Client: The target is the Ni,Fe-hydrogenase maturation factor from Archaeoglobaceae.

Target sequence: MVVVIGVGNLILGDDGFGIHVIEKMKEMDEFRGIKIVDAMTNSAFLLEAMDGEDKAIIVDAMDIGQEGVGVFRFNPNVEDFPSDVMLSMHDLHFKDVIAMARGVYRLPEEIVIVGVRPRRVELSMELSEECERHVDEVIEIVKRELGL

Starting minibinder: SLHMLLLYIAFYMLETLFGPEDFRDPELRDIQNRLIRLYYKVQNGDVTDDVWDELVDTYERLADKSAENIKNDPEKQKTLEELKEMAREVIEAN

Co-folded model of the target and the binder:
């Protein structure tokens, strides 16, 4: 089974990007029947959402080292998190989450992380213009990863 | 959903206005445990009025506890004020 997971904090501007994406997906008929989970920034919620799934698609705001949208793919059962140099605060959390989860959770064989660089992180429920422009692009990437 | 927004505010209060030592207080631990339980209820589609009422009550307990905990920290007091204003708007919207 495949799960789509939004990571971030909806009240912290661009840090809520992943949440804005999954909330829009929930309103779209083409994602009916797709398991979509809001994990906030909580590692236990993220691990529980992935436990026993074959594939997880995680949407998050993080330093991707480039403009546009970054896509990262790995098998957590045989690989450490691959992008230490590109880590945001969430990337550091993901690395530690994966390391802690081995032997406790049944991690998916495939994790796909779709990310954009946050531009403005402050108490706000609004995305910056830069992040807002990427919402539909990210949804299309997630749709392709779902085979839709 | 308004339930998730209030949960975001509450979990952010826990993260930013308290440290590990504060969780020796059984009331704060109870608040945290209730918020976790409420998260799973809402995540599983339980957005009933009863769940909302418990969430609002738990949030209000947390806000009061936050105010006590940060009494002499002006920066955190400003953060608490902003979070309470956001929460008021969410609660009034429902």
């Amino acid at each position: 089974m495949v799960v789509v997971i939004g990571v971030g904090n909806l009240i912290l501007g661009d840090d809520g990007f992943g949440i804005h994406v999954i909330e829009k997906m929930k309103e779209m008929d083409e994602f009916r029947g797709i398991k979509i989970v809001d994990a906030m920034t909580n590692s236990a919620f993220l691990l529980e959402a992935m436990d026993g799934e074959d594939k997880a698609i995680i949407v998050d705001a993080m330093d991707i080292g480039q403009e546009g949208v970054g896509v990262f793919r790995f098998n957590p059962n045989v690989e450490d998190f691959p992008s230490d140099v590109m880590l945001s605060m969430h990337d550091l959390h993901f690395k530690d989450v994966i390391a802690m989860a081995r032997g406790v959770y049944r991690l998916p064989e495939e994790i796909v992380i779709v990310g954009v660089r946050p531009r403005r992180v402050e108490l706000s429920m609004e995305l910056s213009e830069e992040c807002e422009r990427h919402v539909d692009e990210v949804i299309e990437i997630v749709k392709r990863e779902l085979g839709l | 959903s308004l339930h998730m927004l209030l949960l975001y505010i509450a979990f952010y209060m826990l993260e930013t206005l308290f440290g590990p030592e504060d969780f020796r207080d059984p009331e704060l631990r109870d608040i945290q445990n209730r918020l976790i339980r409420l998260y799973y209820k809402v995540q599983n589609g339980d957005v009933t009025d009863d769940v909302w009422d418990e969430l609002v009550d738990t949030y209000e307990r947390l806000a009061d506890k936050s105010a006590e905990n940060i009494k002499n920290d002006p920066e955190k007091q400003k953060t608490l004020e902003e979070l309470k204003e956001m929460a008021r708007e969410v609660i009034e919207a429902n």

Consultant: All structures and binding outcomes here are computed predictions, not experimental measurements.

Client: The first trial is T48D. The binder's Thr48 sits in a loop, with no steady target contact.

Consultant: Predicted binding is unchanged. Asp48 also stays clear of the target, so the starting design remains the reference.

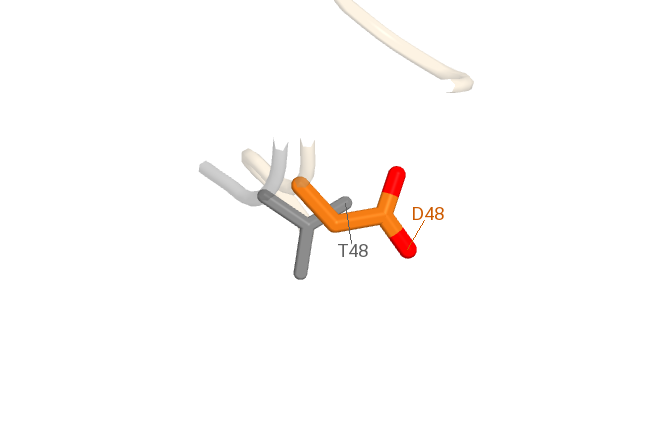
T48D, with the old side chain gray and the new one orange; target residues, blue in close-ups, are too distant to appear. Throughout, dashed lines are the polar contacts of just the one model drawn; some don't hold up in repeat predictions, and the text doesn't count them.

Client: What about L5I + R24Q? Leu5, in helix 1, rests against the target's Leu10 and Met125; Arg24, in helix 2, has no lasting contact.

Consultant: The pair is favored by the calculation and becomes the reference. Ile5 touches only Met125, and Gln24 stays off the target. The contacts don't explain the gain, and this trial cannot separate the substitutions.

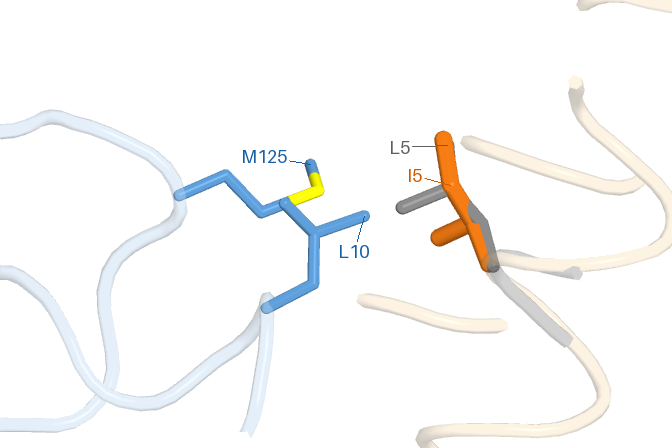
L5I beside target Leu10 and Met125.

Client: Next is Y8M + Y12V, in helix 1. Tyr8 contacts target Asn9, Leu10, Ile19 and Met40 and hydrogen-bonds to Asp38. Tyr12 covers target Ile11, Leu12 and Leu123.

Consultant: Predicted binding is greatly reduced. Met8 loses Ile19 and Asp38, while Val12 only grazes target Asn9 and Ile11. Losing the hydrogen bond, the ring packing or both could be responsible.

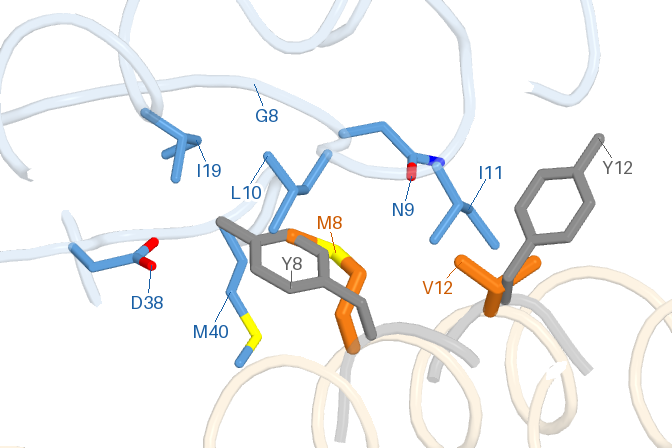
Y8M + Y12V near target Asn9, Leu10, Ile11, Ile19, Asp38 and Met40.

Client: And I5L alone? Ile5 leans on the target's Met125.

Consultant: It scores below the reference. Leu5 regains target Leu10, but the binder's Tyr8 stops packing against Asp38. Isoleucine's branching may suit this neighborhood better, suggesting that L5I contributed to the earlier gain.

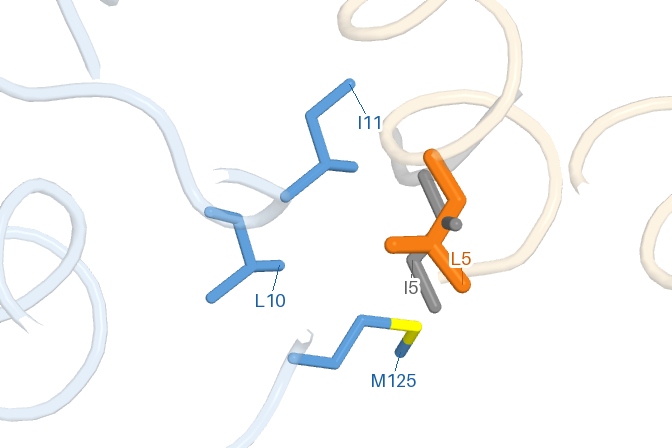
I5L with target Leu10, Ile11 and Met125.

Client: Take I36V + Y39F, in helix 3. Both original residues touch target Phe45; Tyr39 also meets Met40 and hydrogen-bonds to the Asp38 backbone.

Consultant: The calculation disfavors this pair. The hydrophobic contacts persist, but Phe39 has no hydroxyl for the hydrogen bond. That is a plausible cost, though the smaller Val36 may contribute.

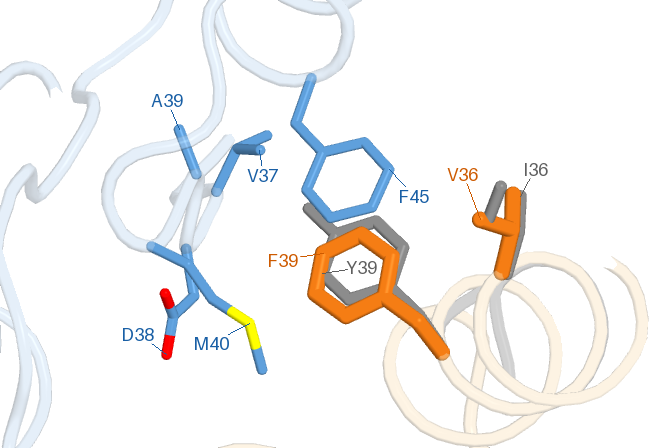
I36V + Y39F near target Asp38, Met40 and Phe45.

Client: How does Y8H fare? Tyr8 lies among target Asn9, Leu10, Ile19 and Met40, hydrogen-bonded to Asp38.

Consultant: Predicted binding is improved, making this the new reference. His8 keeps the Asp38 bond and the packing on Leu10, Ile19 and Met40, and adds a hydrogen bond to the Leu10 backbone. Its compact ring has two nitrogens, which probably lets it satisfy both polar partners.

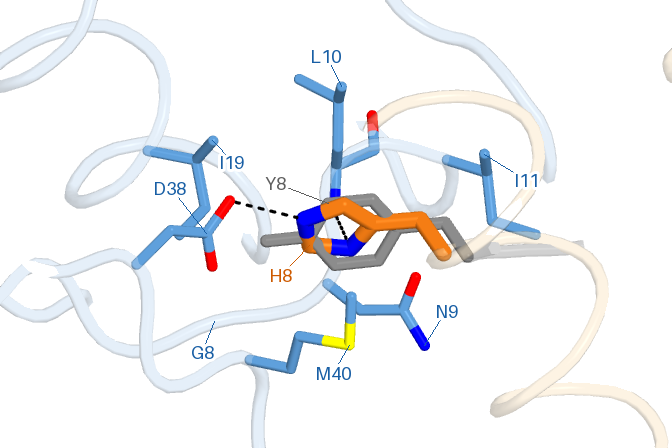
Y8H among target Asn9, Leu10, Ile19, Asp38 and Met40.

Client: Consider F11Y + L83I. Phe11, in helix 1, sits against target Met40 and Phe45; Leu83, in helix 5, brushes target Ile11 and Leu123.

Consultant: The pair scores level with the reference, which stays. Tyr11 keeps both partners, while Ile83 loses its faint contacts. Nearby packing shifts, with no apparent net effect.

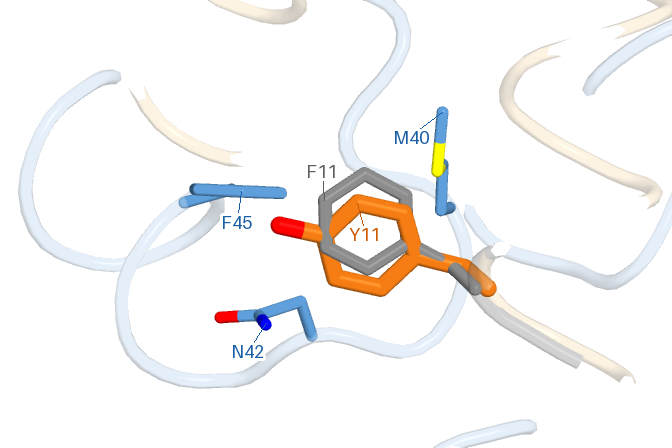
F11Y beside target Met40, Asn42 and Phe45.

Client: What of M4Y + Y39M? Met4, in helix 1, touches target Asp38 and Met40. Tyr39 contacts those and Phe45, and bonds to the Asp38 backbone.

Consultant: This scores far below the reference. Tyr4 loses Met40, Met39 keeps its packing but loses the hydrogen bond, and the binder's Gln43 leaves target Val37. Either substitution could be disrupting the fit around Asp38.

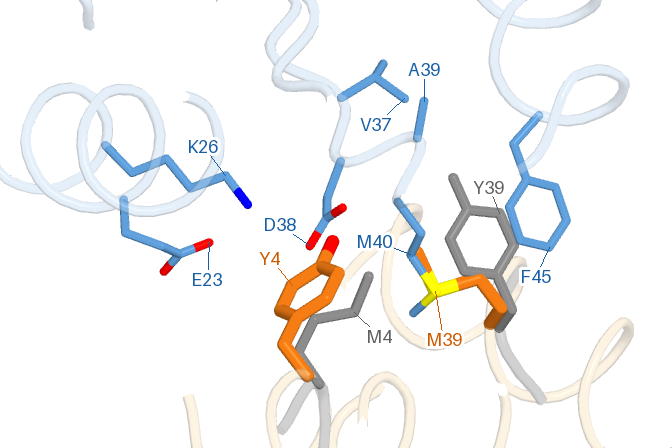
M4Y + Y39M around target Val37, Asp38, Met40 and Phe45.

Client: Now H8I + F11I. His8 bonds to target Leu10 and Asp38, and Phe11 lies against target Met40 and Phe45.

Consultant: The calculation strongly disfavors it and finds no reliable bound arrangement, so new contacts cannot be assigned. Isoleucine offers neither side-chain hydrogen bonds nor a flat ring, and either loss might matter.

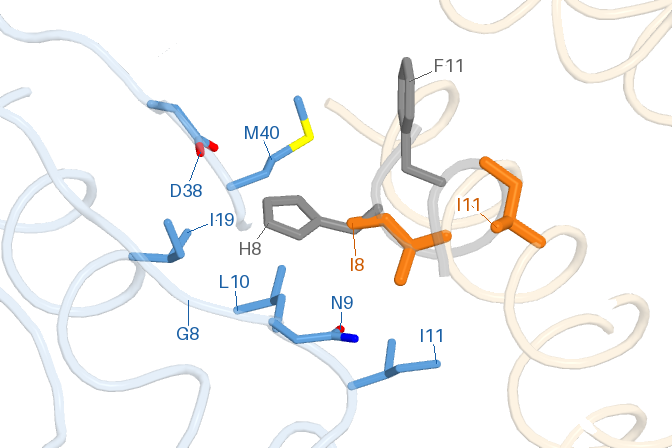
H8I + F11I with target Leu10, Ile19, Asp38 and Met40.

Client: And S1A + E15L? Ser1, at the binder's tip, skims target Glu23. Glu15, in helix 1, sits near the like-charged target Asp91.

Consultant: Predicted binding is essentially unchanged. Ala1 has no steady contact, and Leu15 just reaches target Thr41. Removing the charge brings no evident benefit, so the repulsion may be mild.

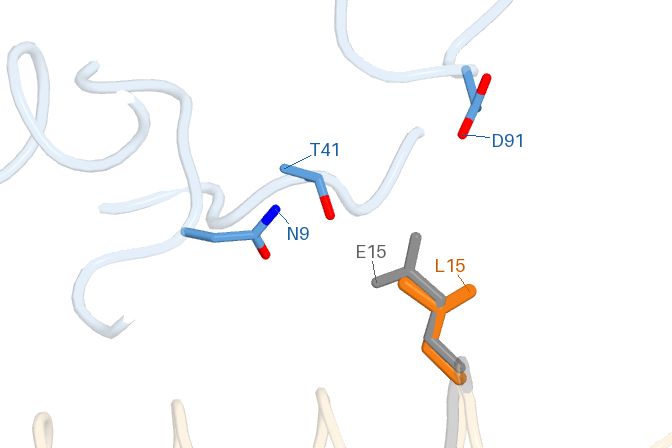
E15L near target Asn9, Thr41 and Asp91.

Client: Next comes Y12R + Y39F. Tyr12 covers target Ile11 and Leu12; Tyr39 packs around target Met40 and Phase-matched Asp38 backbone bonding.

Consultant: Predicted binding is sharply reduced. Arg12 keeps both contacts but brings a charge to hydrophobic side chains. Phe39 still touches Met40 and Phe45 but loses Asp38, as does the binder's Met4. Both substitutions could carry a cost.

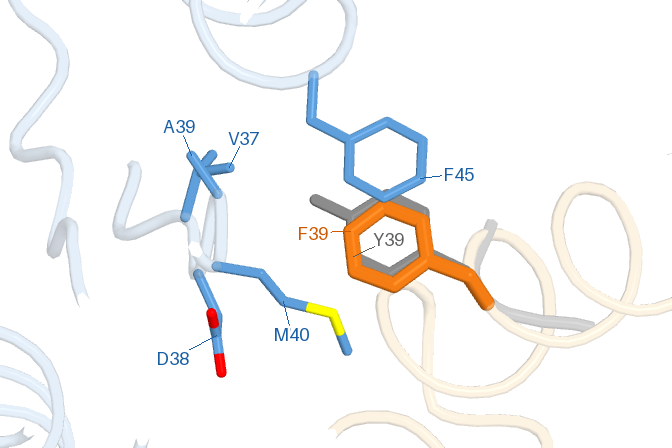
Y39F beside target Asp38, Met40 and Phe45.

Client: What happens with E82K? Glu82, in helix 5, touches target Leu123.

Consultant: It scores about the same as the reference. Lys82 also touches Leu123, so this contact seems indifferent to the sign of the charge.

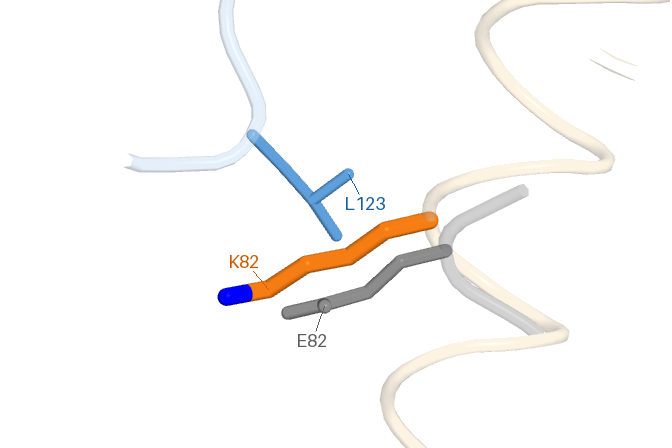
E82K next to target Leu123.

Client: Take Y12F + E15K. Tyr12 rests on target Ile11 and Leu12, and Glu15 lies near target Asp91.

Consultant: The calculation has no preference, so the reference stands. Phe12 keeps both contacts and adds target Leu123, suggesting the hydroxyl is dispensable. Lys15 hydrogen-bonds to target Thr41 and the His90 backbone, but such bonds may only replace bonds to water.

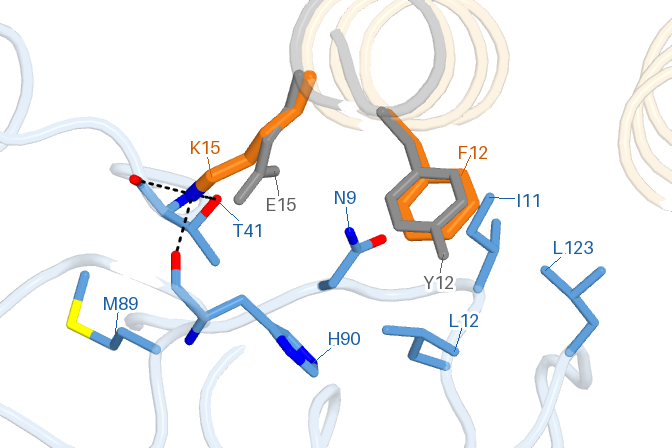
Y12F + E15K with target Ile11, Leu12, Thr41, His90 and Leu123.

Client: How about Y39W? Tyr39 meets target Asp38, Met40 and Phe45, with a hydrogen bond to the Asp38 backbone.

Consultant: It is disfavored by the calculation. Trp39 retains that bond and reaches target Val37, while the binder's Tyr40 leaves Phe45 and bonds to target Glu48. The bond alone is apparently not enough; the larger ring may disturb neighboring packing.

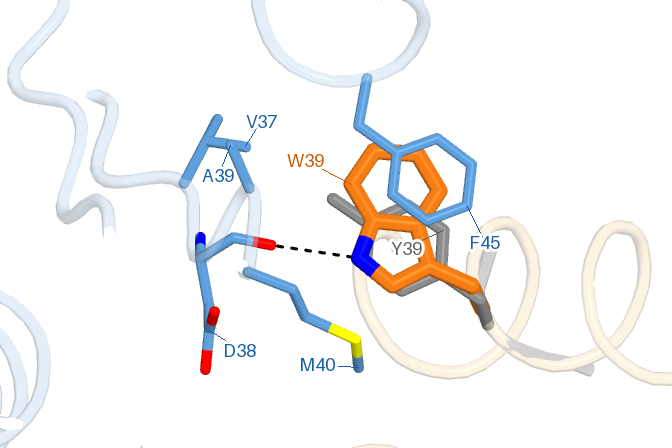
Y39W against target Val37, Asp38, Met40 and Phe45.

Client: And L2N + I5L? Leu2, in helix 1, has no stable target contact, while Ile5 touches target Met125.

Consultant: Predicted binding is about unchanged. Asn2 stays off the target, and Leu5 again reaches target Leu10 and Met125. Since I5L alone scores lower, isoleucine's advantage may depend on context; the contacts don't settle it.

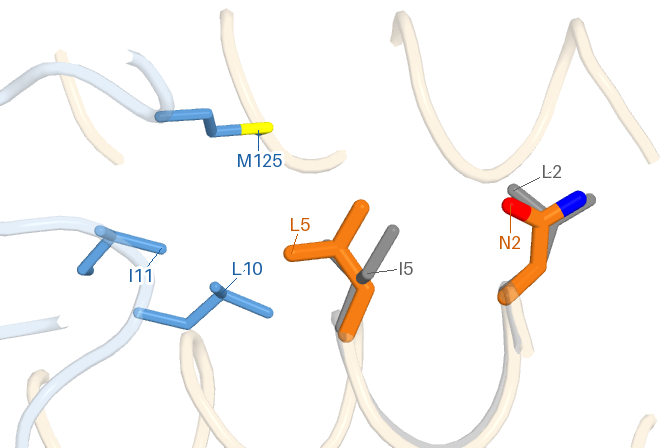
L2N + I5L, with target Leu10, Ile11 and Met125.

Client: What about E82D? Glu82 lies against target Leu123.

Consultant: It scores on a par with the reference. The shorter Asp82 still reaches Leu123, so length seems to matter little here.

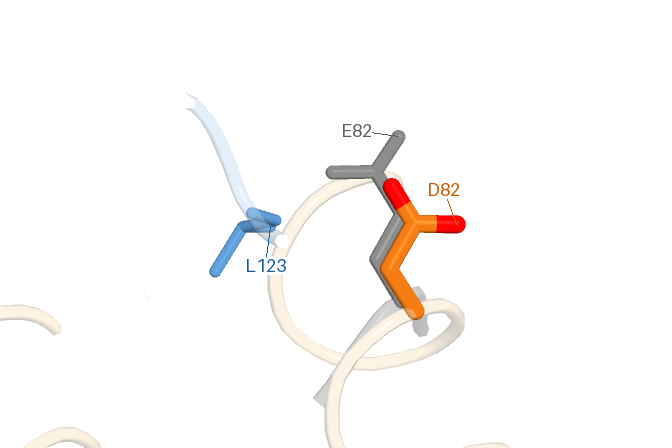
E82D next to target Leu123.

Client: And F11Y alone? Phe11 contacts target Met40 and Phe45.

Consultant: Predicted binding is unchanged. Tyr11 keeps both contacts, while the binder's Leu7 gains Met40 and its Ile36 loses Phe45. The ring probably does the work, with room for a hydroxyl.

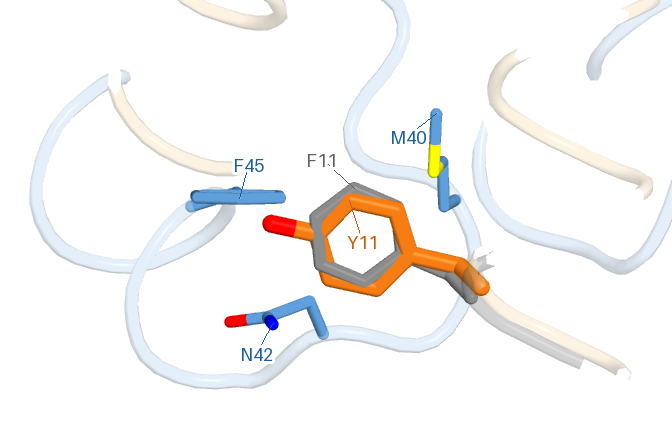
F11Y near target Met40, Asn42 and Phe45.

Client: Which design is best overall?

Consultant: The one carrying L5I + Y8H + R24Q. It scores far above the start, with a confidently predicted interface.

Final sequence: SLHMILLHIAFYMLETLFGPEDFQDPELRDIQNRLIRLYYKVQNGDVTDDVWDELVDTYERLADKSAENIKNDPEKQKTLEELKEMAREVIEAN

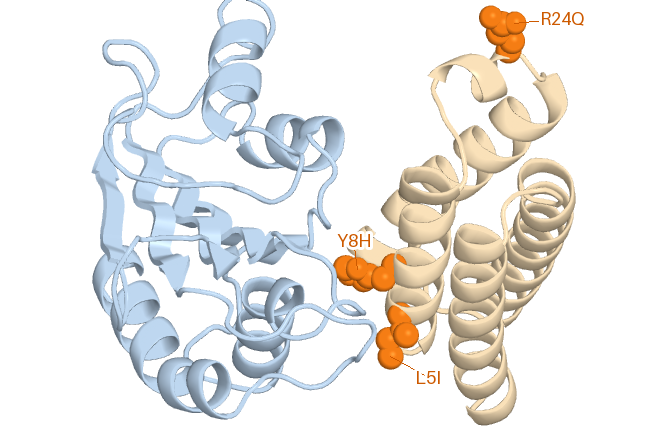
The final complex, target pale blue and binder pale orange, with side chains that differ from the start as orange spheres.

Client: What does this target want from a binder?

Consultant: The predictions favor hydrophobic packing with well-placed hydrogen bonds, mostly from helices 1 and 3. At binder position 8 they favor histidine, bridging the target's Asp38 and Leu10 backbone. At 39 they favor tyrosine, which bonds to the Asp38 backbone and fits against Met40 and Phe45.

Phenylalanine or tyrosine suits binder position 11, over target Met40 and Phe45, and position 12, over target Ile11 and Leu12. Isoleucine is tentatively preferred at 5, beside target Met125. The best design also keeps Met4 and Gln43 against target Asp38, whereas binder positions 15, 48 and 82 appear tolerant.

The predictions argue against tryptophan at 39. They also caution against nonpolar side chains at 8 or 39, losing the rings at 11 or 12, and tyrosine at 4, although that evidence comes only from paired substitutions.